Interviewer: The target is a bacterial helix-turn-helix domain-containing protein, with this sequence: MKTAIESPQAKAERLLMAMFPDKDDLKKLTASNRSHEKMDLLRQTIAQLIIEGIPTAVIARILKTGQATIQYHARWLEKNGRIVKPSRFAHWIDAREV

The starting design is an 88-residue minibinder: MTEKEYKKIEKEFEKLAKEIYKKADKLKKERKLKGKDAEEFNYEIIDGMIEYVEGNYPSEDEMETIANLSEKEFKKLAKFVLKKLKNQ

Predicted complex (target, then binder):
């Protein structure tokens, strides 16, 4: 019996569904809302995905935004003490080593 | 701010960041940066853009500030970032 290795994209999708069981809440990340409310939700979602080791390129693809934008939010989170990274390059963790 | 306005800011920020990434391509090649090291260099570009804005503009949102810089002011930001990277 073979066990499939979960890709970073599949893991991120599973994590998003766990964070947002109601698809209407998931739509708030990409739909019209007040910008401050969307920003807080977006940053919290990015923080959780980074903590779980999702590469920023994958985060950008799944959240349908640019990678430079995700890197900006990741840097903002680090500067504000919202994430703790194991190295100065904590925007990715090699999922193959889990 | 509306989602439409925020998405416009994100698109402009992406465009401006990519312009600096292109200006830094020569430096990446000279230093033979590939893979993870090239990603870190791009991350340092973003850090430098934030640092410039924090030092020169009172703002709560550096991405919005960068996206709204005049061409003249953006050139100063790009020069600051590239000089910072050259000194590393």

Where do they meet?

Designer: Mainly along the target helix carrying A68, T69, Q71, Y72 and R75. The binder's first helix presents F13 and E14 to it, the second Y43, I46, D47 and I50, and the third E62 and M63. Outlying contacts reach target S32, R88 and W92. All structures here, and all verdicts on whether binding rises, falls or holds, are computed rather than measured.

Interviewer: Each round is compared with the reference, the best design so far. What does D47→S do to the starting design?

Designer: It ranks far worse. Binder D47, in the second helix, lies against target R75 and forms a salt bridge with it. Serine is shorter and uncharged, and the variant has no reliable predicted placement on the target. Losing the charge pair is the likely cause.

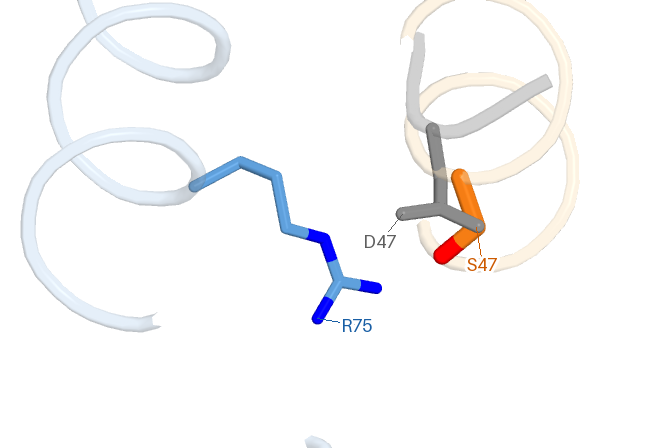
D47→S beside target R75, overlaid on the earlier pose, with the old side chain gray, the new one orange and target residues blue. The close-ups each come from a single predicted structure, whose polar contacts are dashed; the text follows the consensus of the predictions, so the two can differ.

Interviewer: What about E14→N + K36→F + I46→V?

Designer: Together they rank far worse. Binder E14 hydrogen-bonds to target T69 and the backbone of A68 and T69, while binder K36 touches target W92 and binder I46 meets target Q71 and Y72. The variant's docking is uncertain. An acid suits the exposed backbone amides near the start of a helix, so the shorter, neutral asparagine is a suspect, but this round cannot separate the mutations.

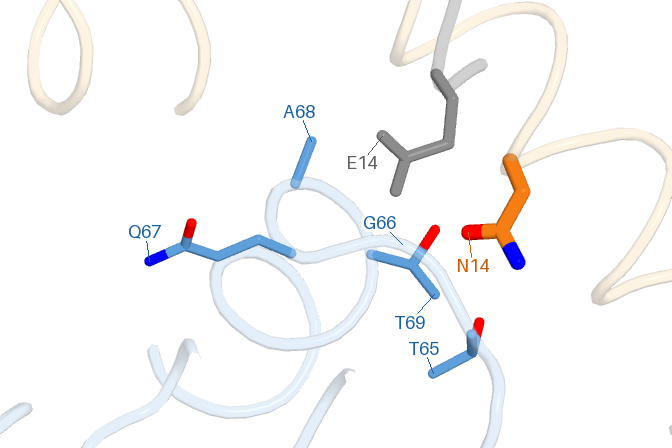
E14→N on the earlier pose, with target T65 through T69.

Interviewer: How does E39→D fare?

Designer: This one ranks better and becomes the reference. Binder E39, early in the second helix, rests against target W92. Aspartate keeps that contact and adds a hydrogen bond to target Q67, along with a backbone hydrogen bond to target Q71. The same charge on a side chain one carbon shorter seems to let this end of the helix settle more snugly.

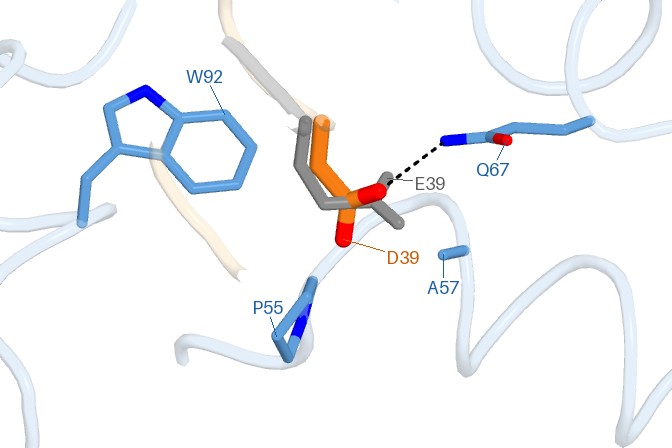
E39→D with target P55, A57, Q67 and W92, the old binder overlaid on the new pose.

Interviewer: And D39→T at that same position?

Designer: Threonine ranks far worse, so D39 stays. Where aspartate engages target Q67, Q71 and W92, the variant yields no dependable complex. Threonine removes the charge and branches right beside the backbone, which helices tolerate poorly. Either could matter.

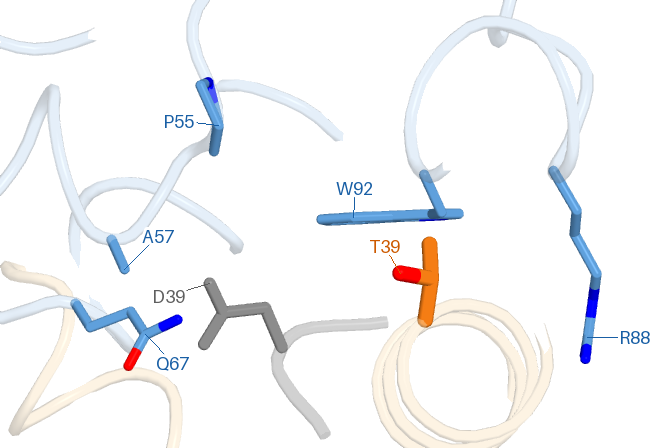
D39→T on the earlier pose, near target Q67, R88 and W92.

Interviewer: What happens with F13→I, in the first helix?

Designer: The design ranks far worse. The ring of binder F13 covers target A68, T69 and Y72, and with isoleucine no clear binding mode emerges. Both residues are hydrophobic, which suggests that this patch needs the reach or flat face of the ring.

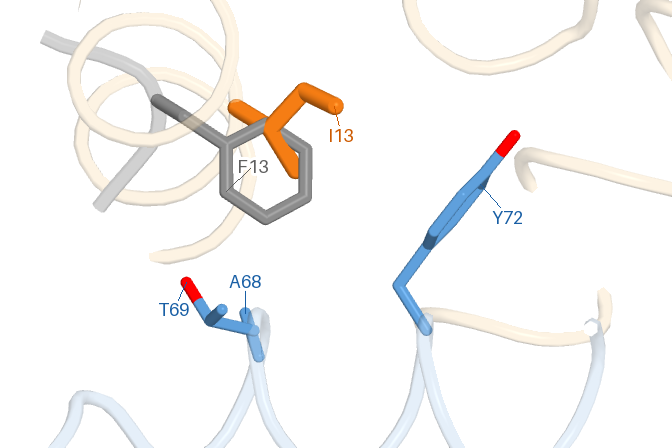
F13→I facing target A68, T69 and Y72.

Interviewer: And the opposite exchange in the second helix, I46→F?

Designer: It too ranks far worse. In the reference, binder I46 nestles against target A68, Q71 and Y72, at the center of the interface. The phenylalanine variant cannot be placed with confidence, plausibly because the ring is too bulky for that space.

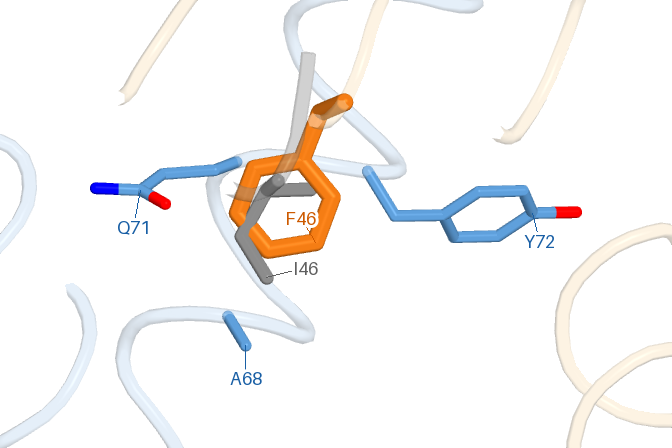
I46→F facing target A68, Q71 and Y72.

Interviewer: What comes of E40→Q?

Designer: A far worse ranking. Binder E40, in the second helix, makes a salt bridge with target R88 and leans on W92. Glutamine has nearly the same shape but no charge, and the predicted arrangement becomes unreliable. That points to the charge as the useful feature in this reference.

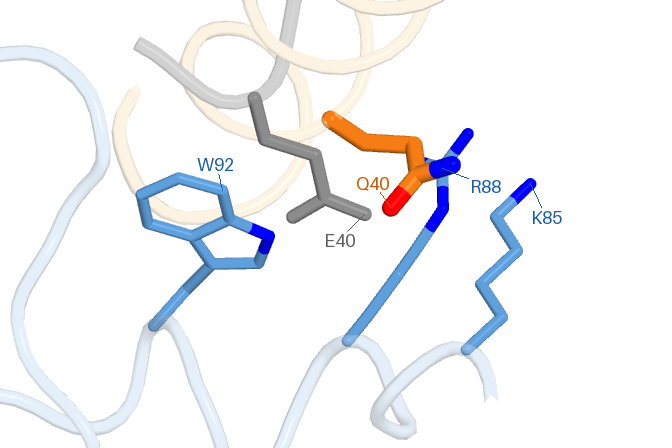
E40→Q on the earlier pose, with target K85, R88 and W92.

Interviewer: Further along that helix, how does I50→V do?

Designer: It ranks better, and the new reference carries both D39 and V50. Valine is one carbon smaller, yet touches target Y72 and R75 as isoleucine does. Salt bridges appear elsewhere, from binder E44 to target K85 and from binder E54 to target R75. The trimmed side chain may let the helix sit where those charges can pair.

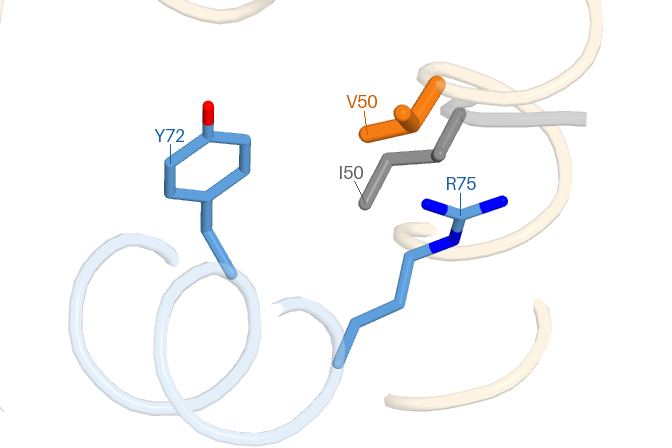
I50→V next to target Y72 and R75.

Interviewer: What does F13→M give?

Designer: Methionine ranks far worse. Binder F13 now contacts target A68 and Y72, and replacing it leaves the binder's position unresolved. A flexible chain fails here as branched isoleucine does, strengthening the inference that the aromatic ring matters.

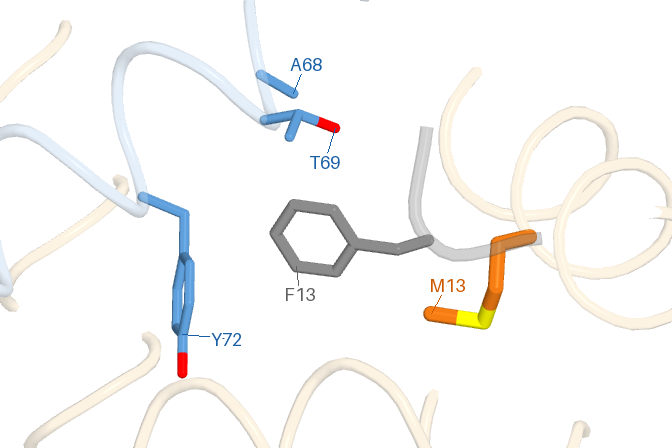
F13→M on the earlier pose, with target A68, T69 and Y72.

Interviewer: How about Y6→E + I46→L + E62→K, one in each helix?

Designer: The combination ranks far worse. Binder Y6 lies against target R34, binder I46 against target A68, Q71 and Y72, and binder E62 hydrogen-bonds to that same tyrosine. The mutations remove a ring, reshape a central side chain and reverse a charge. With no trustworthy complex to inspect, the blame stays shared.

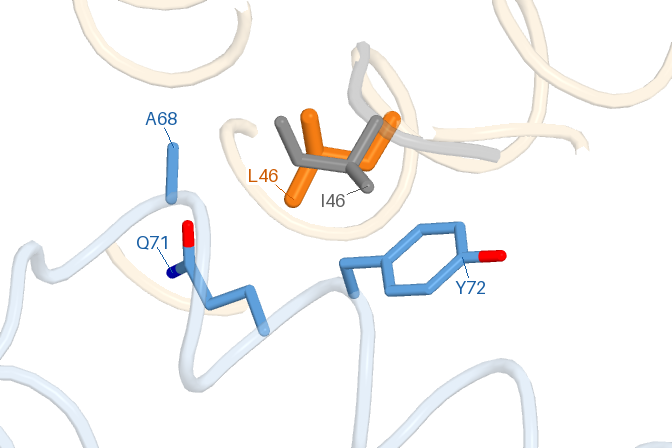
I46→L among target A68, Q71 and Y72.

Interviewer: And E10→D + Y21→F + Y43→L?

Designer: That set also ranks far worse. Binder residue 10 trades contact with target T69 for a salt bridge with R34. Binder F21 still touches target A68 but lacks the hydroxyl that bonds to Q71. Binder Y43 spans target A74, R75, K85 and W92 and hydrogen-bonds to E78, whereas leucine reaches only Q71. Elsewhere, binder E62 settles against target Y72 and binder E44 loses its bridge to target K85. The lost tyrosine contacts may outweigh the gains, though no mutation is isolated.

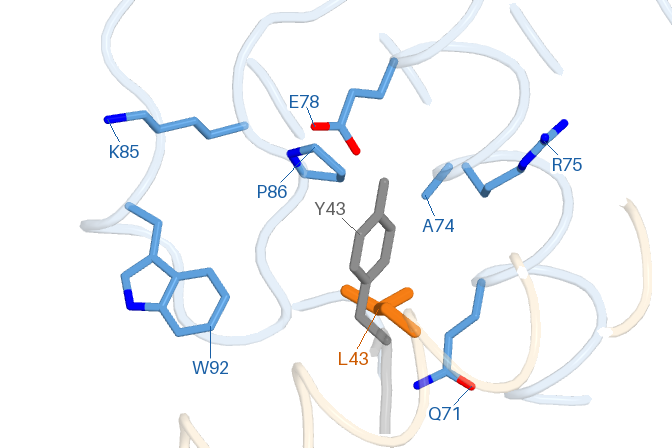
Y43→L with target residues including Q71, A74, R75, E78, K85 and W92.

Interviewer: What is the result of E51→D?

Designer: It ranks far worse. Binder E51 only grazes target R75, yet the variant has no convincing docked position, so the contacts don't explain the result. Aspartate's lower tendency to form a helix is one possibility.

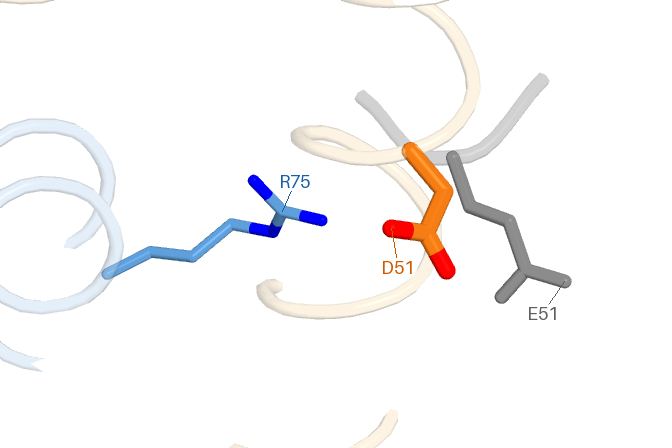
E51→D on the earlier pose, near target R75.

Interviewer: What about Y43→S by itself?

Designer: Serine ranks far worse. The tyrosine's broad contact with target A74, R75, K85 and W92 and its hydrogen bond to E78 give way to a faint brush with Q71. The binder shifts, and its E44 loses the bridge to target K85. This single mutation suggests that the large side chain helps hold the second helix in place.

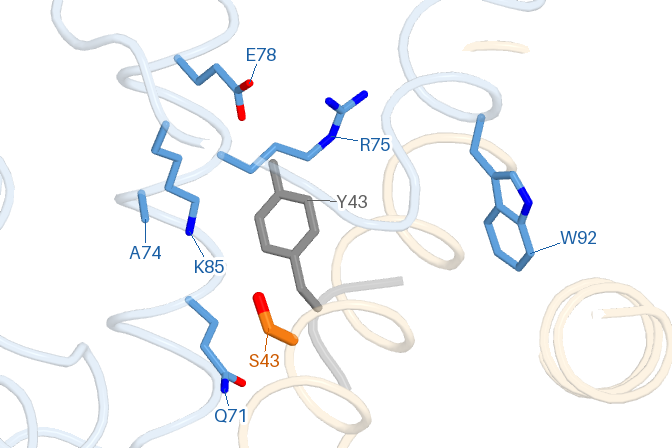
Y43→S with target Q71, A74, R75, E78, K85 and W92.

Interviewer: And next door, E44→P?

Designer: With proline the design ranks far worse. Binder E44 pairs with target K85, and the variant finds no well-defined placement. Proline removes the charge and also lacks the backbone amide hydrogen a helix needs, so the damage may be to the helix itself.

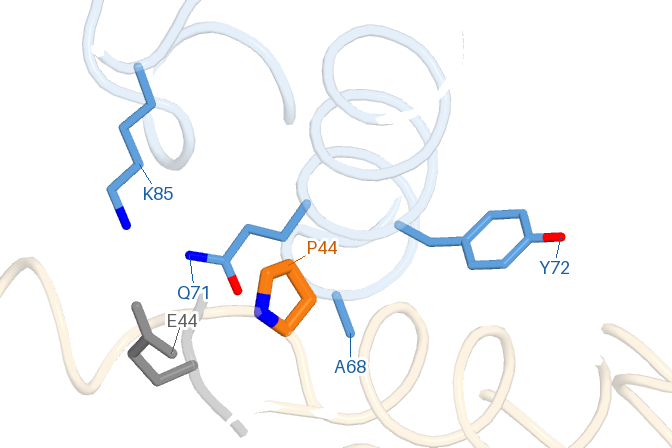
E44→P on the earlier pose, with target A68, Q71, Y72 and K85.

Interviewer: How does D39→T behave now that V50 is present?

Designer: Again it ranks far worse. Binder D39 has a backbone hydrogen bond to target Q71, while threonine hardly reaches Q67 or Q71. The binder moves, parting its Y21 from target A68, its Y43 from target W92 and its E44 from target K85. Position 39 appears to influence how the wider interface sits.

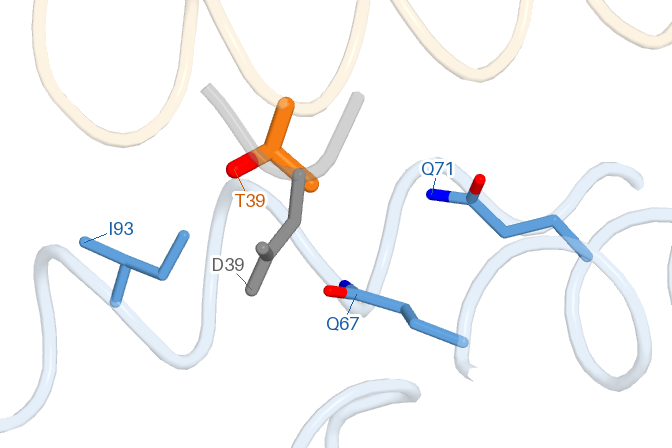
D39→T near target Q67, Q71 and I93.

Interviewer: What happens with E3→D + I46→V + D61→N?

Designer: This ranks better, and all three enter the reference. Binder residue 3 moves from target S32 to S35 and hydrogen-bonds to the backbone of target H36. Binder V46 keeps the contacts with target A68, Q71 and Y72, and binder loop residue 61 skims Y72 both before and after. Binder Y43 gains contact with target Q71, and binder M63 a backbone hydrogen bond to target Y72. No single mutation earns the credit, but valine is evidently acceptable at 46 in this setting, despite its presence in an earlier losing set.

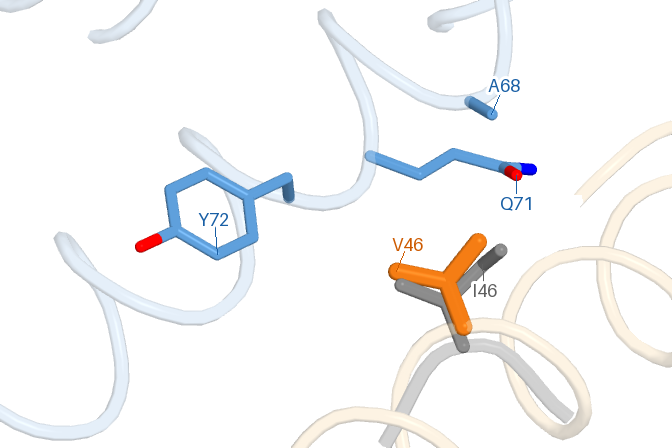
I46→V against target A68, Q71 and Y72.

Interviewer: From there, what does V46→F do?

Designer: Phenylalanine ranks far worse. It retains target Q71 and Y72 but leaves A68 for R75. Binder E54 gains a salt bridge with target K79, yet target Y72 loses both its contact with binder V50 and the backbone hydrogen bond with binder M63. The ring probably wedges its neighbors away, consistent with I46→F.

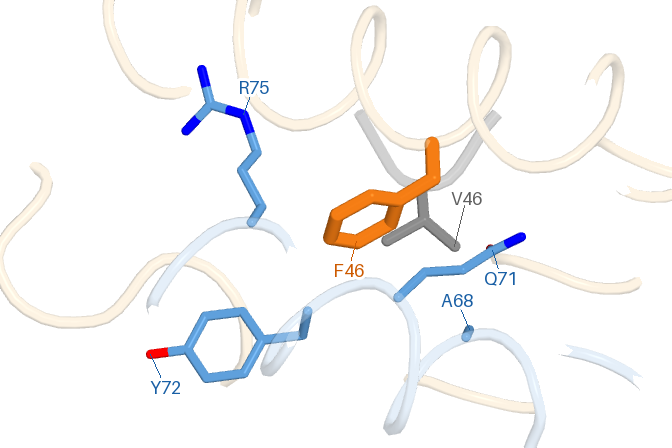
V46→F with target A68, Q71, Y72 and R75.

Interviewer: And K36→Y + V50→N + N61→D?

Designer: They rank far worse, leaving the reference unchanged. Binder K36 has no stable target contact and binder N61 only brushes target Y72, while binder V50 sits against target Y72 and R75. The variant's placement is uncertain. Polar asparagine at a hydrophobic contact is a plausible cause, but the other mutations cannot be cleared.

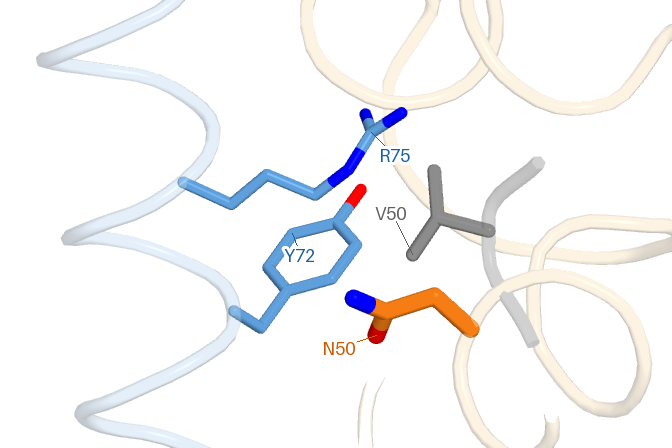
V50→N on the earlier pose, beside target Y72 and R75.

Interviewer: Which design is best overall?

Designer: The one carrying E3→D + E39→D + I46→V + I50→V + D61→N. It ranks far better than the start and has a confidently predicted interface. Its sequence is: MTDKEYKKIEKEFEKLAKEIYKKADKLKKERKLKGKDADEFNYEIVDGMVEYVEGNYPSENEMETIANLSEKEFKKLAKFVLKKLKNQ

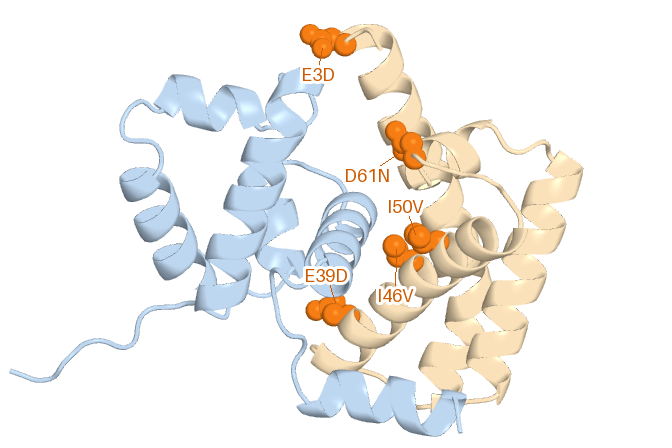
The final complex, with the target pale blue, the binder pale orange and side chains that differ from the start as orange spheres.

Interviewer: So what does this target want from a binder?

Designer: The predictions favor a closely fitted surface around target A68, Q71, Y72 and R75. On the binder, that means phenylalanine at 13, tyrosine at 43 for broad contact and a hydrogen bond to target E78, and compact hydrophobic residues such as valine at 46 and 50. Around that center they favor acids, especially binder D47 opposite target R75, aspartate at 39 and glutamate at 40. Binder E14, Y21 and E62 supply modelled hydrogen bonds, though they are only ever mutated in combination.

The predictions argue against a bulky ring at binder position 46, aliphatic replacements at 13, a small residue at 43, threonine at 39, neutral residues at 40 or 47, and proline within the second helix. Shortening a side chain has to be judged site by site: glutamate to aspartate ranks better at 39 and far worse at 51.